Engineer: The starting design is an antibody Fv against an acyl-CoA thioesterase from an Actinomycetota bacterium, possibly just one domain of it.

The target sequence is: MYVARVALRWSDMDALGHINNSEYLRYLEQARIEFLADAAAAGVRREAGLLVARHEVDYRKPMPYRREPVEIATWVDKIGTTSFTFGHEVIADEVVHARARTVIVCIDEQSRPTPVPTSLRKHLEGFTR

The starting Fv is: VH: QVQLVQSGAEVKKPGESVKVSCKASGYIYKSFLIHWVRQAPGQGLEWMGWIKLKDGETQYNEKFKGRVTITADKSTSTAYMELSSLRSEDTAVYYCARLMEYEAYWGQGTTVTVSS VL: DIQMTQSPSSLSASVGDRVTITCKASQNINDYLAWYQQKPGKAPKLLISSANELQSGVPSRFSGSGSGTDFTLTISSLQPEDFATYFCQQNLEYPYTFGQGTKVEIK

Predicted complex (target, then binder):
Amino acid sequence: MYVARVALRWSDMDALGHINNSEYLRYLEQARIEFLADAAAAGVRREAGLLVARHEVDYRKPMPYRREPVEIATWVDKIGTTSFTFGHEVIADEVVHARARTVIVCIDEQSRPTPVPTSLRKHLEGFTR
Amino acid sequence: QVQLVQSGAEVKKPGESVKVSCKASGYIYKSFLIHWVRQAPGQGLEWMGWIKLKDGETQYNEKFKGRVTITADKSTSTAYMELSSLRSEDTAVYYCARLMEYEAYWGQGTTVTVSS
Amino acid sequence: DIQMTQSPSSLSASVGDRVTITCKASQNINDYLAWYQQKPGKAPKLLISSANELQSGVPSRFSGSGSGTDFTLTISSLQPEDFATYFCQQNLEYPYTFGQGTKVEIK
């Protein structure tokens, strides 16, 4: 399990005073960026492009604005030949506000699917459930 | 892996107080709640309250408000539940737990016996 | 508070039997329902979250169904290790509340 901390912005709220559902994808993106930065720091080489192919998001409880960062739990749900799937939970004070899955495809310079690089695959295996 | 390790069993007399500890380890969230739940012999589970380990914020079940005090020592990642003015009906196993929508982790339980 | 009512309070069944336990909430809790197994002298073990999501490592003979106010735990083929007490719990709002439990005895 990987955990990133993501700050909210006051402007992320909708007219009902809760975080707009569209903003969750931005929080998930920040968590993925931090995951991949830590992977690079651990020696994983950038050998393929990464493209988001799909998001699935379940919005559980409405999330009010809060000054403390929210916590984004990230794990690897599945590793395929050319793709892998992150699982995510958006958490504040142990309340799950959203649950998500994100499919990432590894791509070559022509944006064609390519095998998950060996170093990335080994790193991802450390975060499977 | 999250682990919750509780203090040992207690035998008390009516009118006394008991303080149970719960040490948390292996957690990766900074916002971490410890819940307290009790179970009288042969009975169901009864939620008592929680404490946010980070800052000591609490919420109590109104049934126990006034007799239960939940505290935390952030430096040791330990929560405490103190129940005062004990009566024989307070004989139970007391659990600390992390209770989330998709996950639950429980301490091993602490048996508190109140007898005269 | 949200009251959780289980039935039956106890049952006896043979190995291989299909066992059904029901849980009724006093108000709509959507799918905010957990099922626990508890063996004597042990802490509760989470079996099912969100009414129907089986926890990792829990045998596939366990399943949950329902939403709103009426929920069911099913054991499709009872095994000797399934002797335990089963509790439902709502986690929509505080105070969290539990069903009174269903004791499953194996003949």
């Amino acid at each position: 399990m990987y955990v990133a901390r993501v700050a909210l912005r006051w402007s992320d709220m909708d007219a009902l005073g809760h975080i707009n559902n569209s903003e969750y994808l931005r929080y998930l993106e920040q968590a993925r960026i931090e995951f991949l930065a830590d992977a690079a720091a651990a020696g994983v080489r950038r050998e393929a492009g990464l493209l988001v192919a799909r998001h699935e998001v379940d919005y559980r409880k409405p999330m009010p604005y809060r000054r403390e960062p929210v916590e984004i739990a990230t794990w690897v749900d599945k590793i395929g030949t050319t793709s892998f799937t992150f699982g995510h939970e958006v958490i504040a004070d142990e309340v799950v506000h959203a649950r998500a899955r994100t499919v990432i495809v590894c791509i070559d310079e022509q944006s064609r699917p390519t095998p998950v690089p060996t170093s990335l695959r080994k790193h991802l295996e450390g975060f499977t459930r | 892996q999250v682990q919750l390790v509780q203090s040992g069993a207690e035998v008390k007399k009516p009118g006394e107080s008991v303080k149970v500890s719960c040490k948390a380890s292996g957690y990766i969230y900074k916002s971490f709640l410890i819940h307290w739940v009790r179970q009288a012999p042969g009975q169901g589970l009864e939620w008592m309250g929680w404490i946010k380990l980070k800052d000591g914020e609490t919420q109590y079940n109104e049934k126990f408000k006034g007799r239960v005090t939940i505290t935390a020592d952030k430096s040791t990642s330990t929560a405490y539940m103190e129940l005062s003015s004990l009566r024989s009906e307070d004989t139970a196993v007391y659990y600390c737990a992390r209770l989330m929508e998709y996950e639950a982790y429980w301490g091993q339980g602490t048996t508190v016996t109140v007898s005269s | 508070d949200i009251q959780m009512t289980q039935s039956p309070s106890s049952l006896s069944a043979s190995v291989g039997d299909r066992v059904t336990i029901t849980c009724k909430a006093s108000q709509n809790i959507n799918d905010y329902l957990a099922w626990y197994q508890q063996k004597p002298g042990k802490a509760p073990k989470l079996l099912i979250s969100s009414a129907n999501e089986l926890q990792s490592g829990v045998p596939s003979r366990f399943s949950g169904s329902g939403s709103g106010t009426d929920f069911t735990l099913t054991i499709s083929s009872l095994q000797p290790e399934d002797f335990a007490t089963y509790f439902c719990q709502q986690n929509l709002e505080y105070p969290y509340t539990f069903g009174q439990g269903t004791k499953v005895e194996i003949k």

How does it sit?

Analyst: The structures and all effects on binding described here are computed predictions, not laboratory measurements. Numbering runs sequentially along each chain. HC and LC mark the antibody's heavy and light chains, and residues without either prefix belong to the target.

In CDR-H1, HC I28 rests against M1 and V3, while HC Y29 covers V3, E71, A73 and I91. HC K30 lies beside R5 and makes a backbone hydrogen bond with E71. An acidic target loop meets several side chains: D93 pairs with HC K52 and hydrogen-bonds to HC S31, E94 pairs with HC R98, and HC L33 leans on both. HC M100 contacts I91 and E94.

The target's basic residues meet acids. R60 forms salt bridges with HC E101 and LC D31, R99 with LC E53, and R129 with HC E103. HC Y102 hydrogen-bonds to R60 and lies against V96 and R99, while LC Y32 and LC L92 meet K61.

Engineer: What happens with HC Y29V, in CDR-H1?

Analyst: It gives a large predicted loss. The tyrosine spans V3, E71, A73 and I91, and the much smaller valine plausibly leaves that surface poorly covered. The variant cannot be placed reliably on the target, so this is an inference from the old contacts alone. The starting design remains the baseline.

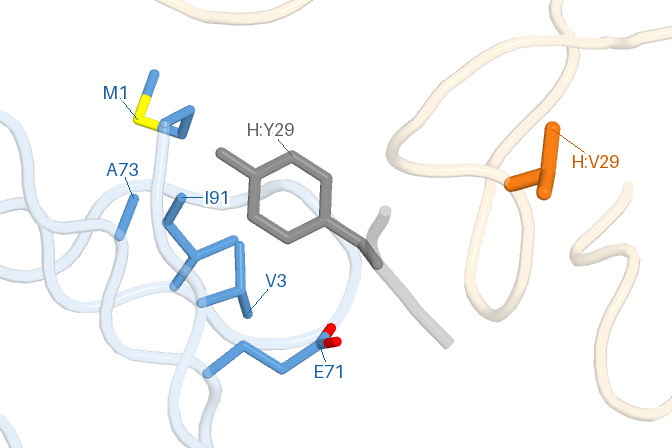
HC Y29V is overlaid on the earlier pose near M1, V3, E71, A73 and I91, with the old side chain gray, the new one orange and target residues blue. Throughout, dashed lines are the polar contacts of just the one model drawn; a bond that most other predictions lack is treated as absent in the text.

Engineer: And LC L92D, in CDR-L3?

Analyst: That replacement is predicted to strengthen binding. The leucine offers K61 only a backbone hydrogen bond. Aspartate keeps that bond and adds a salt bridge to the same lysine, so the likely benefit is a complementary charge where the backbone already holds the partners together. This variant becomes the baseline.

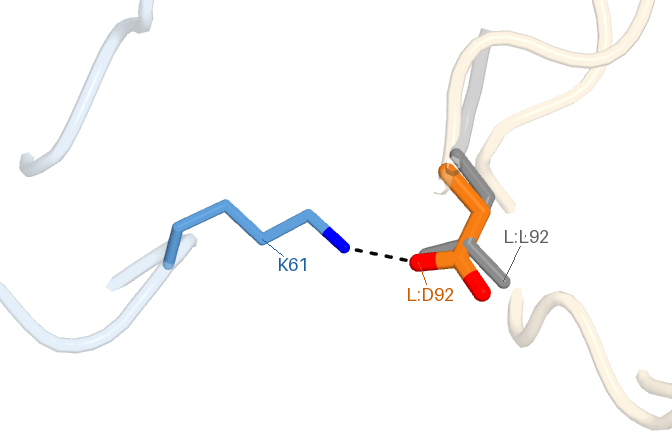
LC L92D is shown with target K61.

Engineer: What does HC K30T do, in CDR-H1?

Analyst: Predicted binding is essentially unchanged. The lysine's contact with R5 goes, but threonine keeps the backbone hydrogen bond to E71, nestles against that residue and adds a hydrogen bond to it. Elsewhere, HC K54 is no longer close to the like charge of R66. These changes seem to balance, and the baseline keeps its lysine.

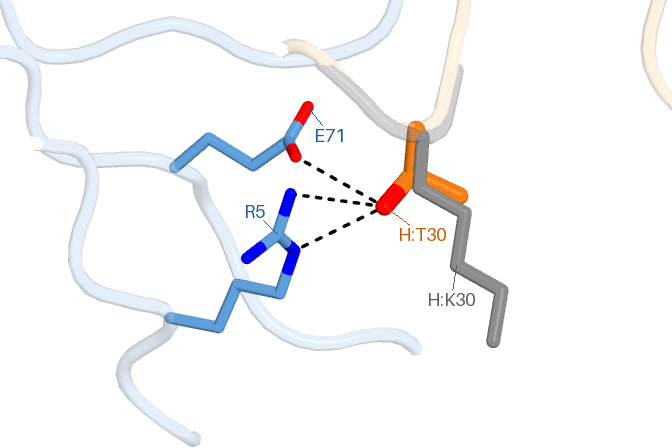
HC K30T is shown with target R5 and E71.

Engineer: How about HC Y29V together with LC Y32F, in CDR-L1?

Analyst: The pair is predicted to bind better. HC V29 still touches V3 and E71, though it gives up A73 and I91. LC F32, lacking the tyrosine's hydroxyl, lies against R60 as well as K61, and an aromatic ring suits the long stems of such side chains. HC K54 again loses its proximity to R66.

The same valine gave a large predicted loss earlier, so its effect appears to depend on context. Both LC D92 and LC F32 are new since then, and the contacts do not explain the reversal. Both replacements enter the baseline.

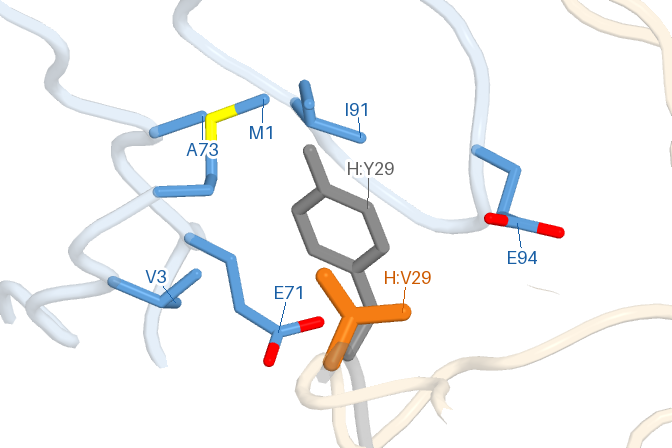
HC Y29V is shown with target M1, V3, E71, A73, I91 and E94.

Engineer: What about HC L33Y in CDR-H1 with HC M100Y in CDR-H3?

Analyst: They are predicted to destabilize the complex severely. In the baseline, HC L33 fits against D93 and E94, with a backbone hydrogen bond to E94, and HC M100 fits against I91 and E94. Two rigid rings may crowd that shared spot, but the variant has no dependable binding geometry to check this against. Neither is kept.

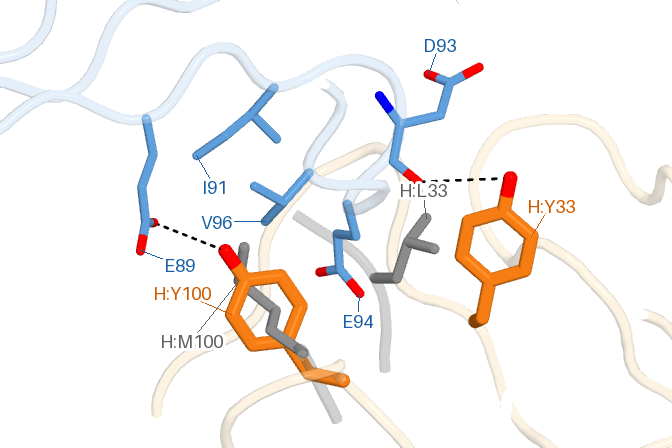
HC M100Y and HC L33Y are shown with target E89, I91, D93, E94 and V96.

Engineer: Take HC K30Q with its neighbor HC S31N.

Analyst: This variant is predicted to bind worse. Glutamine replaces a like-charge encounter with R5 by a hydrogen bond, which looks attractive. However, HC K30 and HC S31 both make backbone hydrogen bonds to E71 in the baseline, and those disappear, with the asparagine only grazing R66, D93 and E94. HC I28 also loses M1 and V3, and HC V29 loses V3. A new backbone hydrogen bond from LC N91 to K61 apparently cannot offset the loosened CDR-H1. The baseline stands.

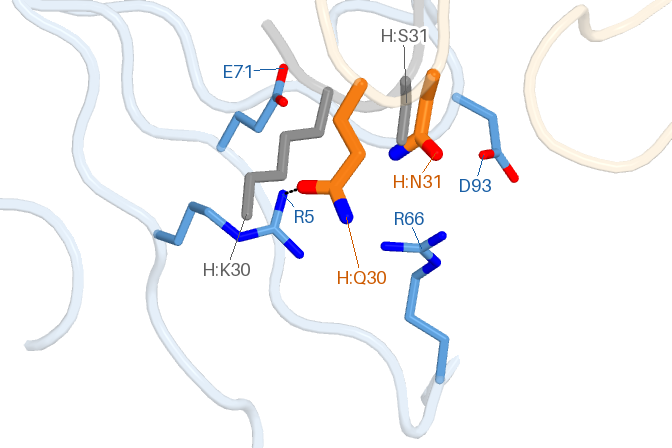
HC S31N and HC K30Q are shown with target R5, R66, E71 and D93.

Engineer: How does HC V29T fare with LC D92F?

Analyst: The result is a large predicted loss. Threonine puts a hydroxyl where valine meets V3 and E71, and phenylalanine removes the charge that pairs with K61. Losing that salt bridge is a reasonable suspect, given the earlier predicted gain from LC L92D. Still, the variant's placement is too uncertain to read, and either replacement could contribute. Both are dropped.

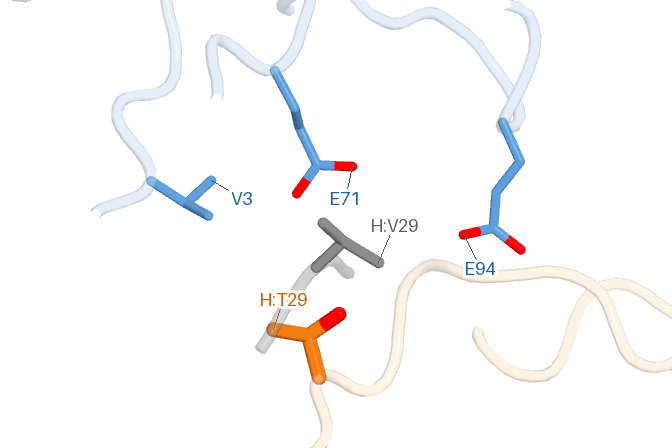
HC V29T is overlaid on the earlier pose near target V3, E71 and E94.

Engineer: And HC K30N by itself?

Analyst: It is predicted to weaken binding. Asparagine hardly reaches R5 or E71, and the backbone hydrogen bond to E71 is gone. As in the glutamine variant, HC I28 comes away from M1 and V3, HC V29 leaves V3, and LC N91 gains its bond to K61. Threonine also removes the positive charge but keeps the E71 bond, at no predicted cost. That suggests the loop's hold on E71 matters more than relieving repulsion with R5. HC K30 stays.

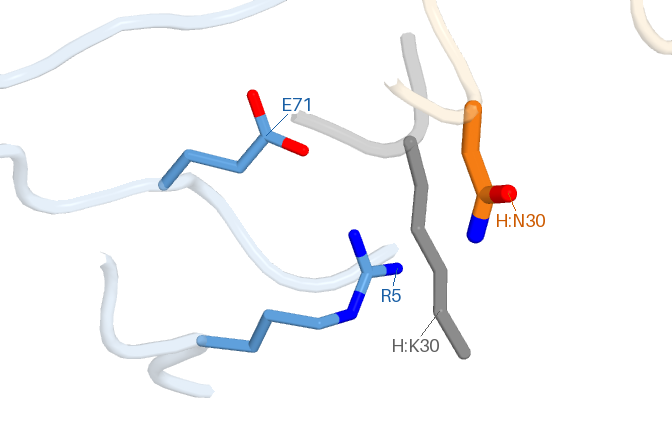
HC K30N is shown with target R5 and E71.

Engineer: What comes of LC D31E plus LC F32D, both in CDR-L1?

Analyst: Binding is predicted to weaken sharply. LC D31 already forms a salt bridge with R60, and LC F32 lies against R60 and K61. More acid might seem suitable beside those basic residues, but the pair lengthens an existing partner and removes the ring. With no trustworthy arrangement for the variant, I can only infer that shape matters here alongside charge. The baseline is unchanged.

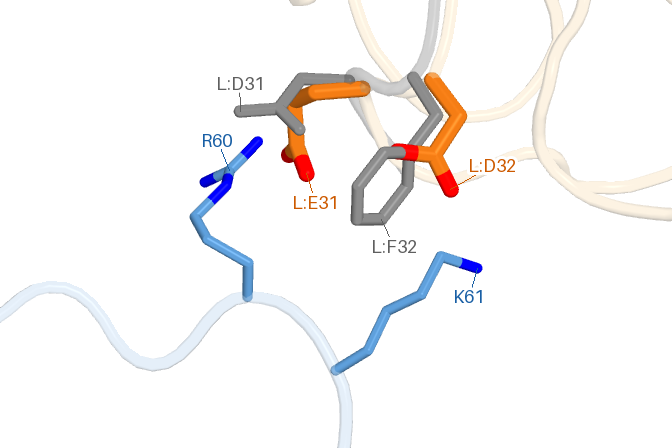
LC F32D and LC D31E are overlaid on the earlier pose near target R60 and K61.

Engineer: What about HC S31E with HC F32L, in CDR-H1?

Analyst: Together they give a predicted gain. The serine's backbone hydrogen bond to E71 is lost, but glutamate reaches R66 and forms a salt bridge. HC position 32 only brushes E94 with either side chain. The new bridge is the most visible explanation, although neither replacement is assessed alone. There are possible costs too: HC E31 sits near the acidic E71 and D93, HC K54 approaches R5, and HC E103 approaches E89. Both replacements join the baseline.

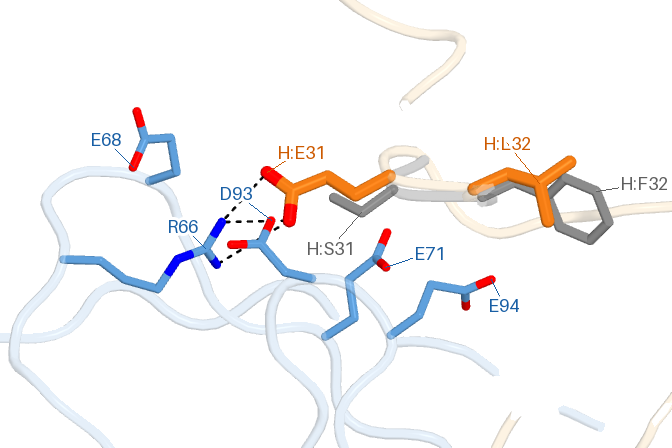
HC S31E and HC F32L are shown with target R66, E68, E71, D93 and E94.

Engineer: How do HC R98K and HC Y102Q do, in CDR-H3?

Analyst: This variant is predicted to bind far worse. HC R98 lies against E94 and forms a salt bridge with it, and lysine keeps the charge but lacks arginine's broad, flat tip. HC Y102 hydrogen-bonds to R60 while covering V96 and R99, which glutamine is unlikely to reproduce. No convincing complex emerges, so the two effects cannot be separated. Neither carries forward.

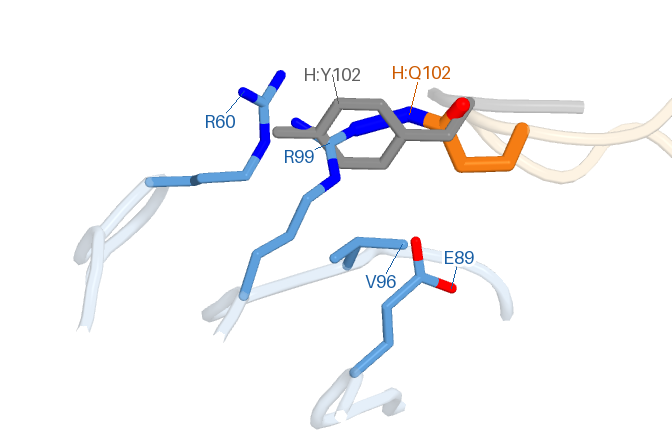
HC Y102Q is shown with target R60, E89, V96 and R99.

Engineer: And HC E101D with HC Y102E?

Analyst: That brings a heavy predicted loss. Aspartate shortens the side chain that pairs with R60. Glutamate offers a charge to the nearby arginines but removes the ring from V96 and R99, and it may be repelled by E89. These are only possibilities, since the way this variant would sit is unresolved. The baseline holds.

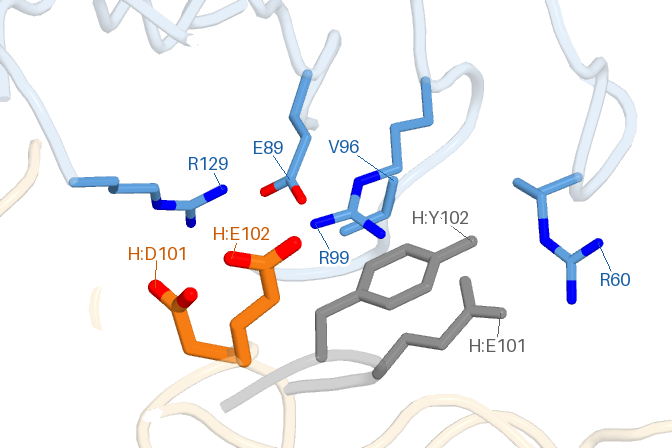
HC Y102E and HC E101D are overlaid on the earlier pose near target R60, E89, V96, R99 and R129.

Engineer: What happens with HC K30P and LC S50A, the latter in CDR-L2?

Analyst: They are predicted to destabilize the complex. Proline still touches R5, but it has no backbone NH and restricts the loop's shape, and the hydrogen bond to E71 vanishes. HC I28 loses V3 and HC V29 loses E71, while HC E31 gains contact with D93. LC position 50 stays at the fringe of R60 either way. Proline is thus the likelier cause, consistent with the other variants that lose this bond, though it is not isolated. Both are discarded.

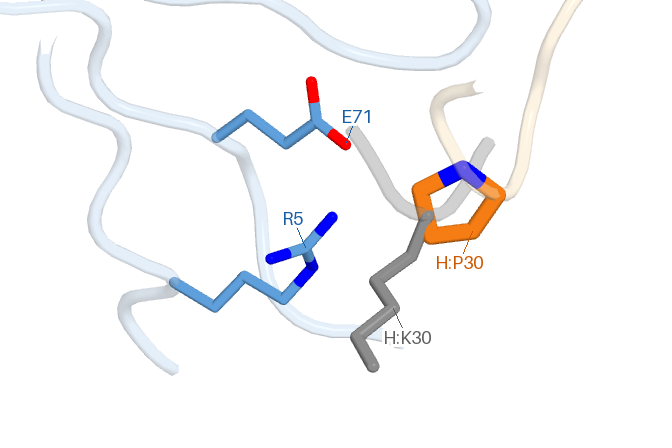
HC K30P is shown with target R5 and E71.

Engineer: Consider LC D31E with LC E53W, in CDR-L1 and CDR-L2.

Analyst: The predicted loss is large. Tryptophan cannot keep the salt bridge that LC E53 makes with R99, and the longer acid at LC position 31 may fit R60 less well. The variant's position on the target is uncertain. LC D31E now appears in two variants with large predicted losses, but never alone, so its own effect remains unknown. The baseline keeps both original acids.

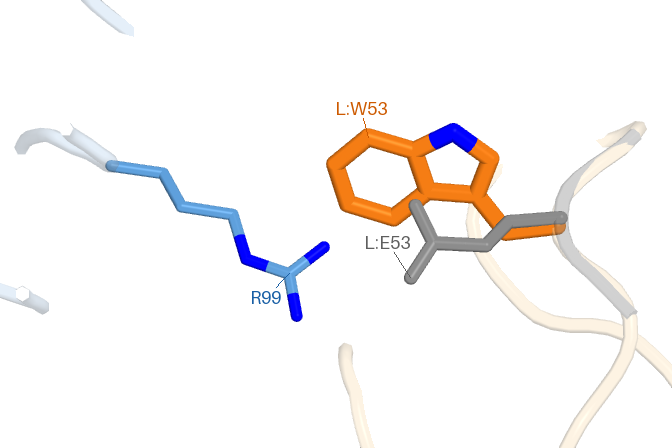
LC E53W is overlaid on the earlier pose near target R99.

Engineer: What about HC V29R with HC Y102W?

Analyst: The pair is predicted to bind much worse. Arginine reaches V3, E71 and I91, where the valine now touches only E71. Tryptophan lies against R60, V96 and R99 but lacks the tyrosine's hydrogen bond to R60, and HC E31 gains a hydrogen bond to the backbone of D93. The missing R60 bond and a charge beside hydrophobic V3 and I91 may both hurt, though the contacts do not fully explain a loss this large. Neither replacement is kept.

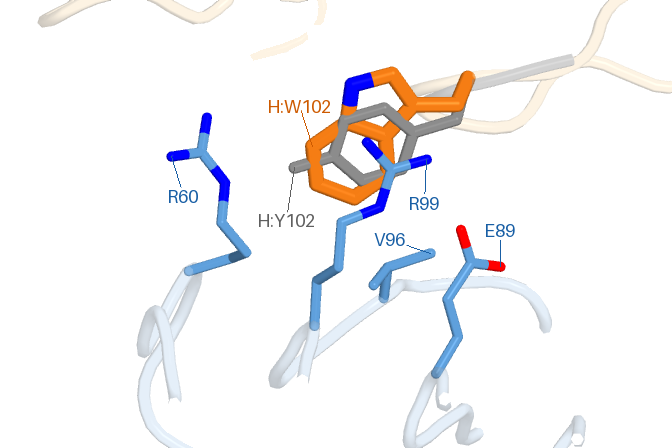
HC Y102W is shown with target R60, E89, V96 and R99.

Engineer: Which design comes out best overall?

Analyst: It is the baseline carrying HC Y29V, HC S31E, HC F32L, LC Y32F and LC L92D. It is predicted to bind far better than the starting design, with a confidently modelled interface.

Its sequence is: VH: QVQLVQSGAEVKKPGESVKVSCKASGYIVKELLIHWVRQAPGQGLEWMGWIKLKDGETQYNEKFKGRVTITADKSTSTAYMELSSLRSEDTAVYYCARLMEYEAYWGQGTTVTVSS VL: DIQMTQSPSSLSASVGDRVTITCKASQNINDFLAWYQQKPGKAPKLLISSANELQSGVPSRFSGSGSGTDFTLTISSLQPEDFATYFCQQNDEYPYTFGQGTKVEIK

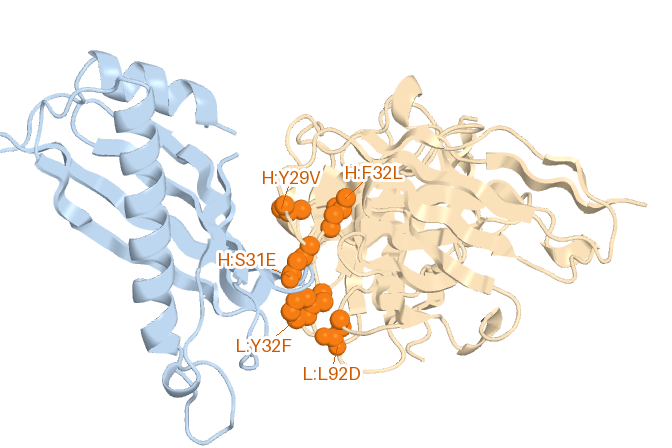
The whole final complex is shown with the target pale blue, the binder pale orange and the side chains that differ from the start as orange spheres.

Engineer: So what does this target want from a binder?

Analyst: The predictions favor acids facing its basic residues: LC D92 at K61, LC D31 and HC E101 at R60, LC E53 at R99, and HC E31 at R66. Only LC D92 has its predicted benefit isolated, and its salt bridge is absent from the final model, although the backbone bond persists. The acidic D93 and E94 are met by HC K52 and HC R98, with the aliphatic HC L33 and HC M100 alongside.

They also favor keeping rings at the basic patch, with phenylalanine at LC position 32 and tyrosine at HC position 102, which supplies both nonpolar contact and a hydrogen bond to R60. HC position 30 appears to need a residue that preserves the backbone bond to E71, as lysine and threonine do, and valine suits HC position 29 only in some contexts.

The predictions disfavor loosening CDR-H1 from V3 and E71, crowding E94 with aromatic side chains, and trading established rings for acids or salt-bridging acids for rings. Most of those warnings come from paired replacements, so they apply more firmly to the combinations than to any single residue.